# Side-chain replacements in a minibinder against an Archaeoglobales protein

The target is a polymerase nucleotidyl transferase domain-containing protein from Archaeoglobales.

Target sequence: MSFDVFIETAREERKYFENYRHYAKIIKKLAKKMLEDAEVYVFGSVVEGRHTPANDIDILIVSKHVPKRNEDRAKIVGQILKDIDVFAPFEIHLATPELFEIYRKFAKKMEKV

Starting minibinder sequence: SSNATPEEREAARRLLYELRKAVKAFVKAREAGSPEAGRLKAEALRLLAEILSHPPGAPGEDLEEFISWVGPVFRN

Folding the sequences together gives this model.
Amino acid sequence: MSFDVFIETAREERKYFENYRHYAKIIKKLAKKMLEDAEVYVFGSVVEGRHTPANDIDILIVSKHVPKRNEDRAKIVGQILKDIDVFAPFEIHLATPELFEIYRKFAKKMEKV
Amino acid sequence: SSNATPEEREAARRLLYELRKAVKAFVKAREAGSPEAGRLKAEALRLLAEILSHPPGAPGEDLEEFISWVGPVFRN
Repeated sequence: MSFDVFIETAREERKYFENYRHYAKIIKKLAKKMLEDAEVYVFGSVVEGRHTPANDIDILIVSKHVPKRNEDRAKIVGQILKDIDVFAPFEIHLATPELFEIYRKFAKKMEKV
Repeated sequence: SSNATPEEREAARRLLYELRKAVKAFVKAREAGSPEAGRLKAEALRLLAEILSHPPGAPGEDLEEFISWVGPVFRN
């Protein structure tokens, strides 16, 4: 694998960070197919204007119907990532409305999608 | 754009994923004050050195852009 291909790939990944609102809208549409009441927020370093190789794009999906079982939650997240790019730098969190209130208390900045 | 095959693109995505994973582990350990931070830094730098061991014959601005993106992670 040539260095040029790797560098091009890294530049393409930066475009996820630069266009995170676009991808968040796509994630919302995908989430609503599985969780009809889904609302989506972006938080973390990306909304604070920071992105480095150490950062992810933090996505919060809020729904009353988030499954209780870890395996079922993983299936939802996995399907969304599969429909976009399994290597994309999204970190997707599922939360009930109750857990969402905890995220709101600790997140410095959240953008509703 | 690139003349890379799908296999070459997939390998590049995997390698970038592994680099990011190593970098995240180092940064998390450093921020936590973990005694593992030094070892994790060495692992991340080893992977970065392997990536850079075959630099392109192409223009240096792509390399400079990459170093500007990854370099700050290792400062402080």

All structures and outcomes described here are computed predictions, and none is a laboratory measurement.

## 1. Pro56 to Ala and Trp69 to Leu

Replacing the binder's Pro56 with Ala and Trp69 with Leu weakens predicted binding relative to the start. Pro56, in a loop, rests against target Phe3, while Trp69 in helix 3 covers target Thr52 and Pro53. Both replacements remove a ring and may reduce packing, but the variant cannot be placed reliably on the target, and their effects are not separable. The start remains the running best.

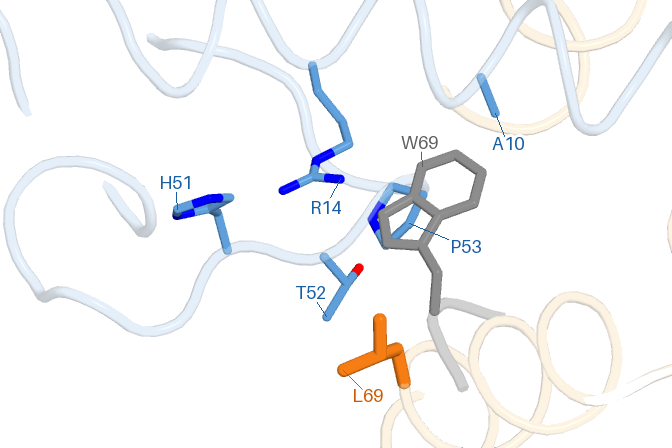
Trp69 to Leu, with the old side chain in gray, the new one in orange and target residues, including Thr52 and Pro53, in blue. These views use one predicted model apiece and draw its polar contacts as dashes; only those that persist from model to model count as bonds in the text.

## 2. Arg20 to Pro and Val70 to Thr

With Arg20 to Pro and Val70 to Thr, the design ranks far worse. Arg20, in helix 1, forms salt bridges with target Glu13 and Asp56 and hydrogen bonds to the backbone of target Pro53 and Asn55. Val70 in helix 3 also touches Pro53. No dependable pose emerges, but proline cannot supply arginine's polar interactions and probably distorts the helix, while threonine brings a hydroxyl to a nonpolar contact.

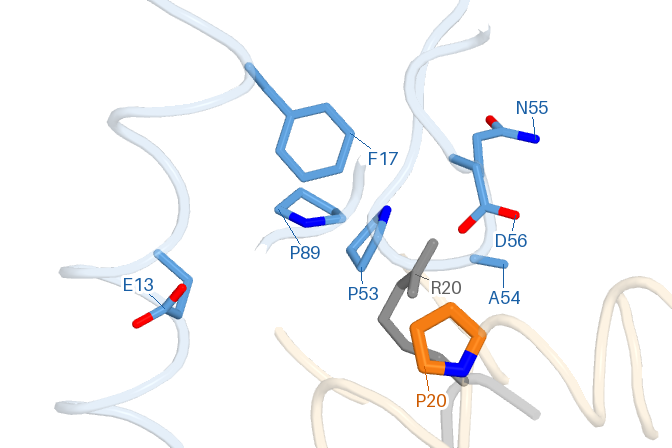
Arg20 to Pro, with target Glu13, Pro53, Asn55 and Asp56.

## 3. Asp62 to Trp

Asp62 to Trp, alone, is computed to be unfavorable. The helix 3 aspartate lies against target Ile7 and pairs with target Arg11. The new binding geometry is uncertain, though a bulky neutral ring plausibly fails to make up for the lost salt bridge.

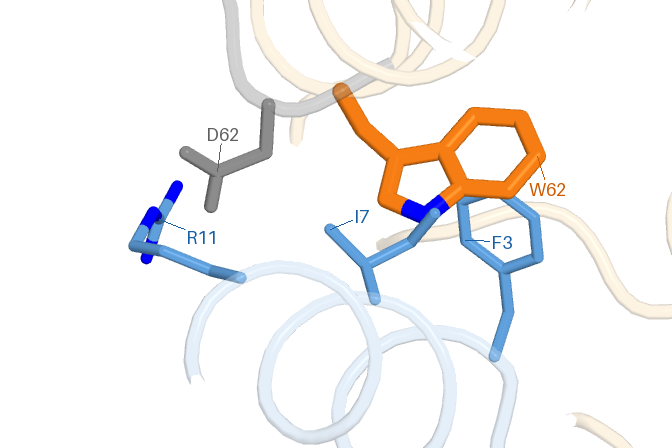
Asp62 to Trp, laid onto the earlier design's pose beside target Phe3, Ile7 and Arg11.

## 4. Ser2 to Asn, Arg9 to Ile and Asp62 to Val

Combining Ser2 to Asn, Arg9 to Ile and Asp62 to Val gives weaker predicted binding. Ser2, in the binder's opening loop, hydrogen bonds to target Glu8, and Arg9 in helix 1 only grazes target Val5, Glu8 and Glu12. Valine, like tryptophan, cannot pair with target Arg11. Lost charge complementarity is a reasonable inference, but without a trustworthy pose or separate variants, no one replacement takes the blame.

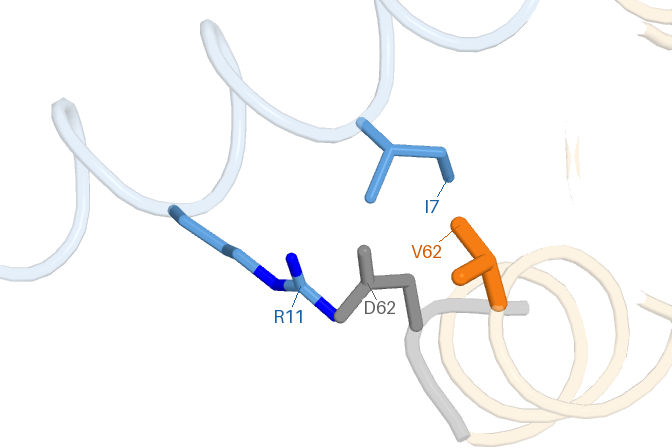
Asp62 to Val, with target Ile7 and Arg11.

## 5. Ser1 to Thr, Lys24 to Met and Phe66 to Glu

Predicted binding is far weaker with Ser1 to Thr, Lys24 to Met and Phe66 to Glu. The terminal Ser1 hardly reaches target Glu8, but Lys24 in helix 1 touches target Ala54 and pairs with Asp56, and Phe66 in helix 3 sits against target Phe6, Ile7 and Ala10. The variant has no well-defined placement, perhaps because it both gives up a salt bridge and presents a carboxylate to a hydrophobic patch.

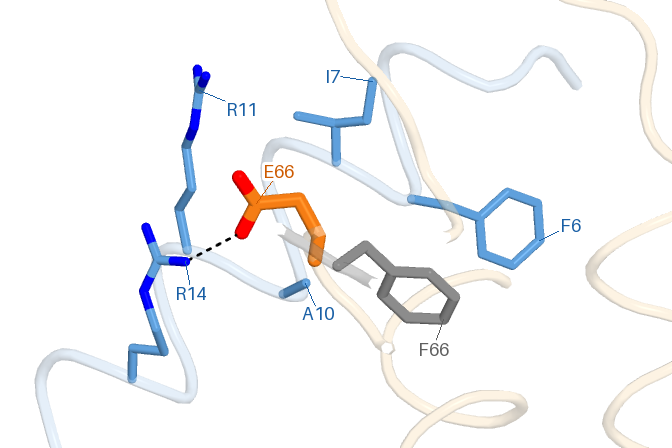
Phe66 to Glu, with target Phe6, Ile7 and Ala10.

## 6. Arg20 to Pro, His54 to Asn and Glu65 to Asp

The design carrying Arg20 to Pro, His54 to Asn and Glu65 to Asp ranks far worse than the start. His54 in helix 2 merely brushes target Phe3. Glu65 in helix 3 pairs with target Arg11 and Arg14, which a shorter aspartate may struggle to reach. The pose is unresolved, and the helical proline shared with design 2 is the leading suspect, although neither design isolates it.

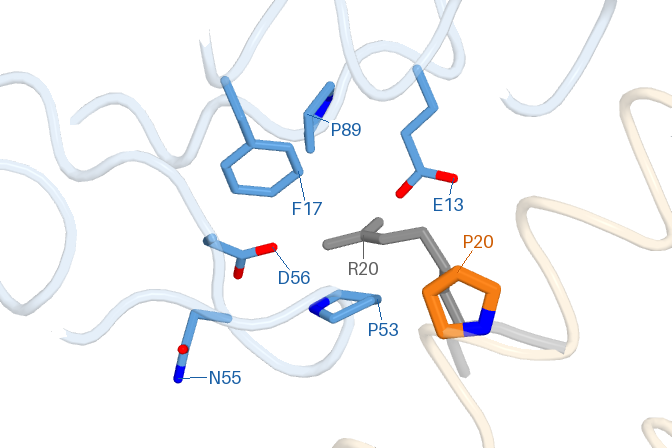
Arg20 to Pro, with target Glu13, Phe17, Pro53 and Asp56.

## 7. Leu16 to Tyr, Pro55 to Ala and Ser68 to Glu

Together, Leu16 to Tyr, Pro55 to Ala and Ser68 to Glu strengthen predicted binding, and all three enter the running best. In helix 1, Tyr16 keeps leucine's packing against target Thr9, Ala10 and Glu13, loses Phe6 and adds a hydrogen bond to Glu13. Tyrosine seems to suit this boundary between nonpolar and charged surface. Ala55, in a loop, settles against target Phe3, which proline only skimmed, while position 68 in helix 3 makes no lasting contact before or after.

Elsewhere, binder Arg9 gains a salt bridge with target Glu8 and binder Ser1 a backbone hydrogen bond to target Asp4, though some packing is lost, including binder Ile51 against target Phe3. The credit belongs to the set.

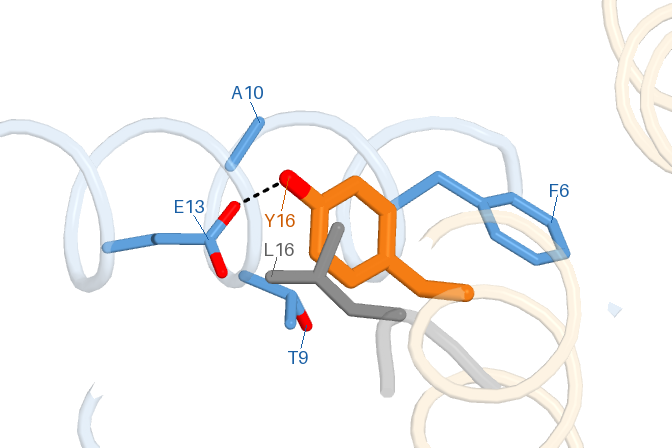
Leu16 to Tyr, with target Phe6, Thr9, Ala10 and Glu13.

## 8. Ala12 to Leu, Tyr16 to Met and Trp69 to Asp

The combination of Ala12 to Leu, Tyr16 to Met and Trp69 to Asp is computed to be highly unfavorable. In the running best, Ala12 in helix 1 fits against target Met1, Val5 and Phe6, and Trp69 spreads across target Glu13, Arg14, Phe17, His51, Thr52 and Pro53. With no credible pose, the causes are conjectural: leucine may crowd its site, methionine lacks tyrosine's hydroxyl, and aspartate puts a small acid near Glu13 in place of a broad ring.

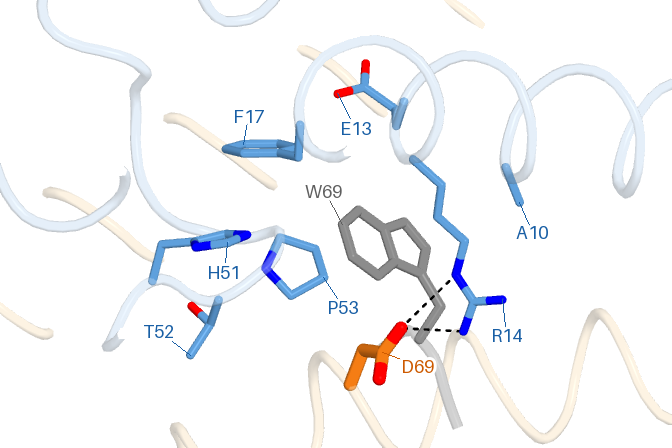
Trp69 to Asp, with target Glu13, Arg14, Phe17 and His51 through Pro53.

## 9. Tyr16 to Met and His54 to Ile

Pairing Tyr16 to Met with His54 to Ile ranks worse than the running best. Met16 lies against target Phe6, Thr9, Ala10 and Glu13 but loses the hydrogen bond. Ile54 touches target Phe3, whereas histidine in the running best meets target Met1 and Phe6. Binder Arg13 also loses a salt bridge with target Glu12. The polar losses may explain the decline, but either replacement could be responsible.

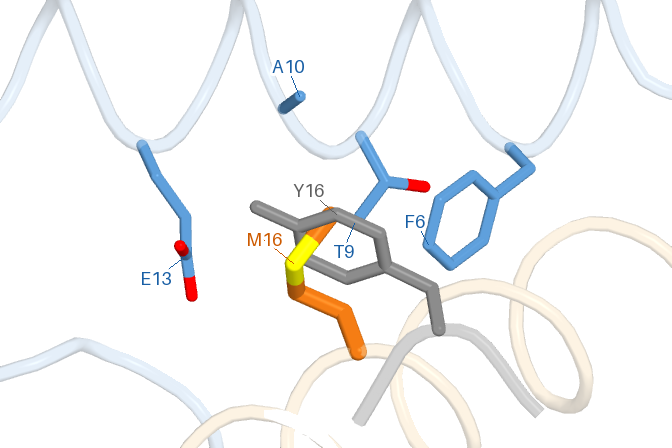
Tyr16 to Met, with target Phe6, Thr9, Ala10 and Glu13.

## 10. Tyr17 to Phe, Val23 to Gln and Trp69 to Leu

Tyr17 to Phe, Val23 to Gln and Trp69 to Leu leave predicted binding essentially unchanged and are not kept. In helix 1, Phe17 preserves the packing against target Thr9 and Phe87, suggesting that the hydroxyl is dispensable, while Gln23 lets go of target Pro53 and Ala54. Leu69 reaches only target Ala10. The contacts do not explain why these losses cost so little. Tolerance of Leu69 casts suspicion on Pro56 to Ala in design 1, though the backgrounds differ.

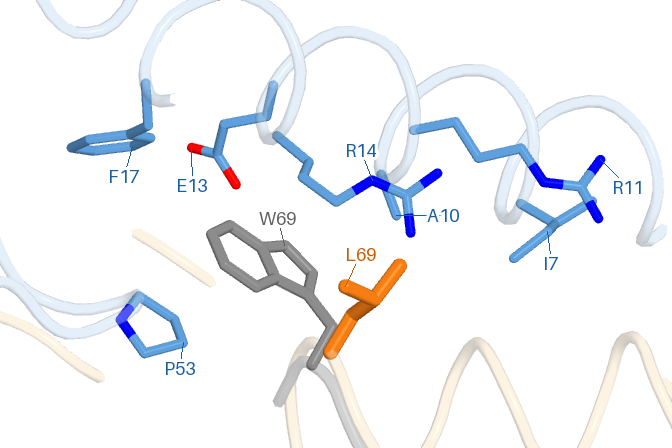
Trp69 to Leu, with target Ala10, Glu13, Arg14, Phe17 and Pro53.

## 11. Arg14 to Met

On its own, binder Arg14 to Met ranks about level with the running best and is not adopted. The helix 1 arginine has no persistent target partner, whereas methionine lies against target Phe87. A flexible nonpolar chain suits an aromatic neighbor, but the contact brings no clear benefit here.

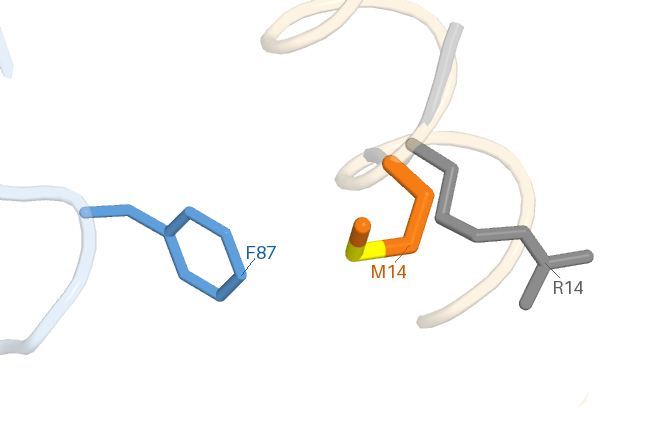
Binder Arg14 to Met, with target Phe87.

## 12. Leu63 to Ile

Leu63 to Ile is computed to be favorable and joins the running best. Both side chains reach from helix 3 to target Phe3, so the gain involves no new partner. Branching closer to the backbone may fit the ring better, although the contacts alone do not show this.

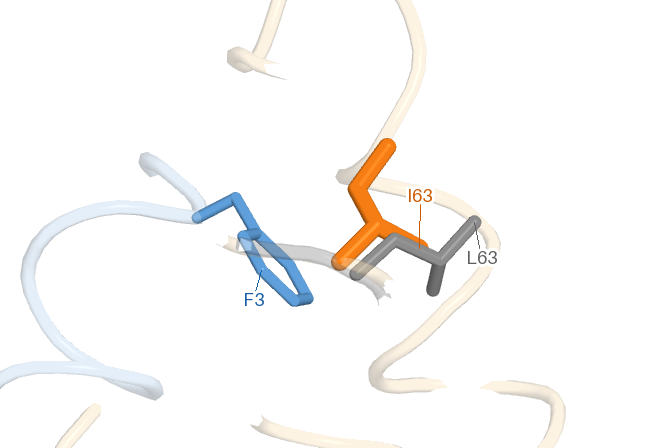
Leu63 to Ile, with target Phe3.

## 13. Arg14 to Met and Trp69 to Tyr

Binder Arg14 to Met with Trp69 to Tyr makes little difference to predicted binding, so the running best stands. Met14 again meets target Phe87. Tyr69 retains target Arg14, Thr52 and Pro53, gives up Phe17 and His51, and adds Ala10 and a hydrogen bond to Glu13. The new interactions may offset the smaller ring.

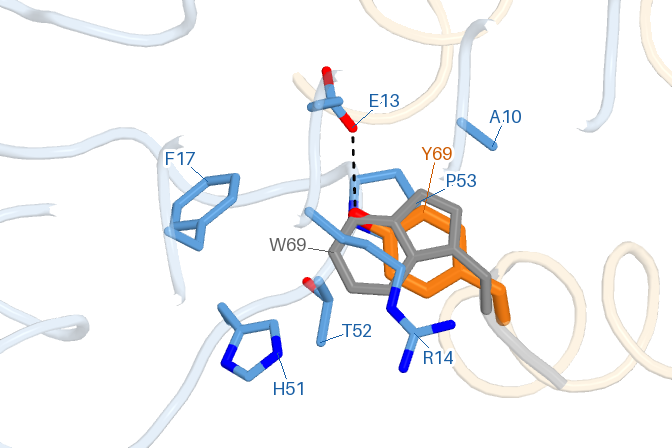
Trp69 to Tyr, with target Ala10, Glu13, Arg14, Thr52 and Pro53.

## 14. Arg14 to Met and Lys21 to Asp

With binder Arg14 to Met and Lys21 to Asp, predicted binding is far stronger, and both are carried forward. Met14 rests against target Phe87, while position 21, also in helix 1, has no stable target contact as either residue. Binder Arg13 and Leu15 gain packing against target Thr9 and Met1, respectively, and binder Ser1 gains a backbone hydrogen bond to target Ser2. Binder Arg20 loses its links to target Asn55, Asp56 and Pro89.

Since Met14 brings no clear gain in designs 11 and 13, Asp21 or its combination with Met14 probably matters, perhaps by changing the charge or seating of the helix. The contacts do not account for the size of the effect.

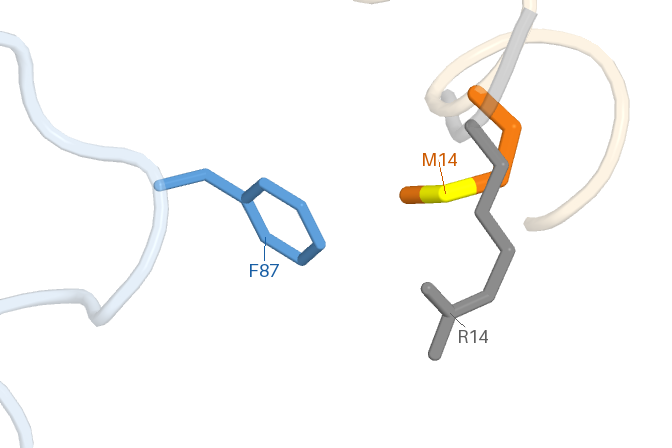
Binder Arg14 to Met, beside target Phe87.

## 15. Ala12 to Val and Pro56 to Lys

The design with Ala12 to Val and Pro56 to Lys ranks worse and is set aside. Val12 keeps alanine's current partners, target Ser2, Val5 and Phe6, but Lys56 loses proline's hold on target Phe3, and binder Leu15 parts from target Met1. As in design 1, the result fits a role for Pro56 in packing or loop shape, although crowding by valine cannot be excluded.

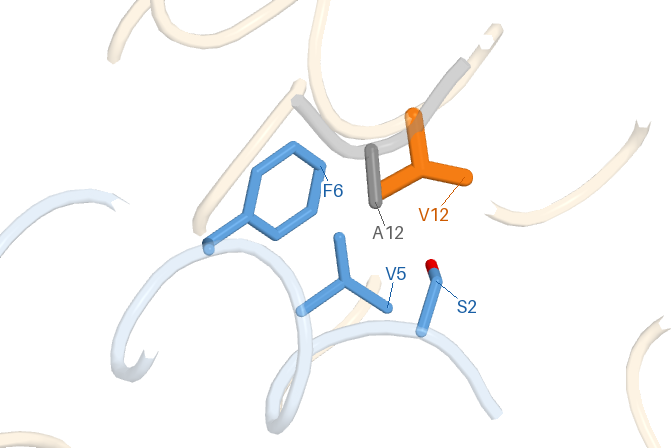
Ala12 to Val, with target Ser2, Val5 and Phe6.

## 16. Phe66 to Tyr

Phe66 to Tyr weakens predicted binding and is not retained. The ring still meets target Phe6, Ile7 and Ala10, and binder Glu65 gains a salt bridge with target Arg14. However, binder Ser1 loses its backbone hydrogen bonds to target Ser2 and Asp4, and binder Ala12 loses target Phe6. The added hydroxyl is probably costly in a nonpolar site where it finds no target partner.

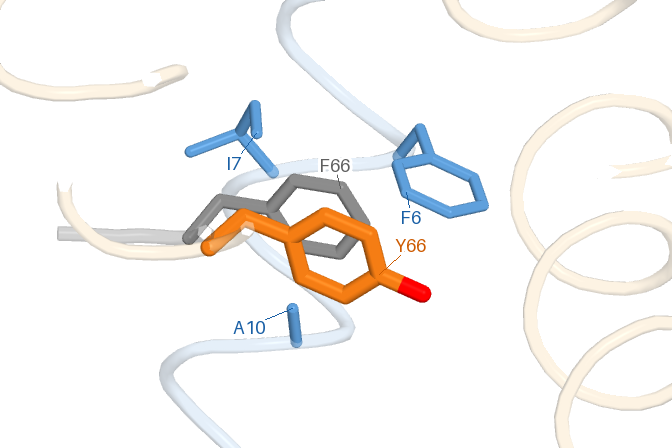
Phe66 to Tyr, with target Phe6, Ile7 and Ala10.

## What the predictions favor

Design 14 is the overall best, ranking far better than the start with a confidently predicted interface. It carries Arg14 to Met, Leu16 to Tyr, Lys21 to Asp, Pro55 to Ala, Leu63 to Ile and Ser68 to Glu.

Final sequence: SSNATPEEREAARMLYYELRDAVKAFVKAREAGSPEAGRLKAEALRLLAEILSHAPGAPGEDIEEFIEWVGPVFRN

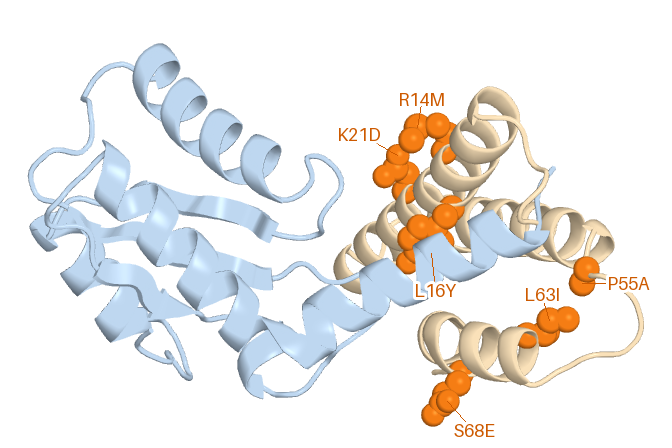
The whole final complex, with the target in pale blue, the binder in pale orange and side chains that differ from the start as orange spheres.

The predictions favor nonpolar cover for the target's first helix. Binder Ala55, Pro56 and Ile63 meet target Phe3, binder Phe66 covers target Phe6, Ile7 and Ala10, and binder Tyr16 extends the packing to target Glu13, although its hydrogen bond is absent from the final model. The preferences for Ile63 over leucine and Phe66 over tyrosine each rest on a single replacement. On the target's loops, binder Met14 and Tyr17 meet Phe87, and binder Trp69 and several valines meet Pro53. Position 69 can also accommodate leucine or tyrosine in some combinations.

Around this core, the favored design matches charges: binder Asp62 and Glu65 with target Arg11, binder Glu68 with target Arg14, and binder Arg9, Arg20 and Lys24 with target Glu8, Glu13 and Asp56, respectively. Asp21 is favored alongside Met14 despite lacking a steady target contact.

The predictions disfavor a polar group on the ring at binder position 66 and a hydrophobic replacement for Asp62. On the less direct evidence of combined replacements, they also argue against proline at 20, an acid at 66 or 69, methionine at 16 and the loss of Pro56.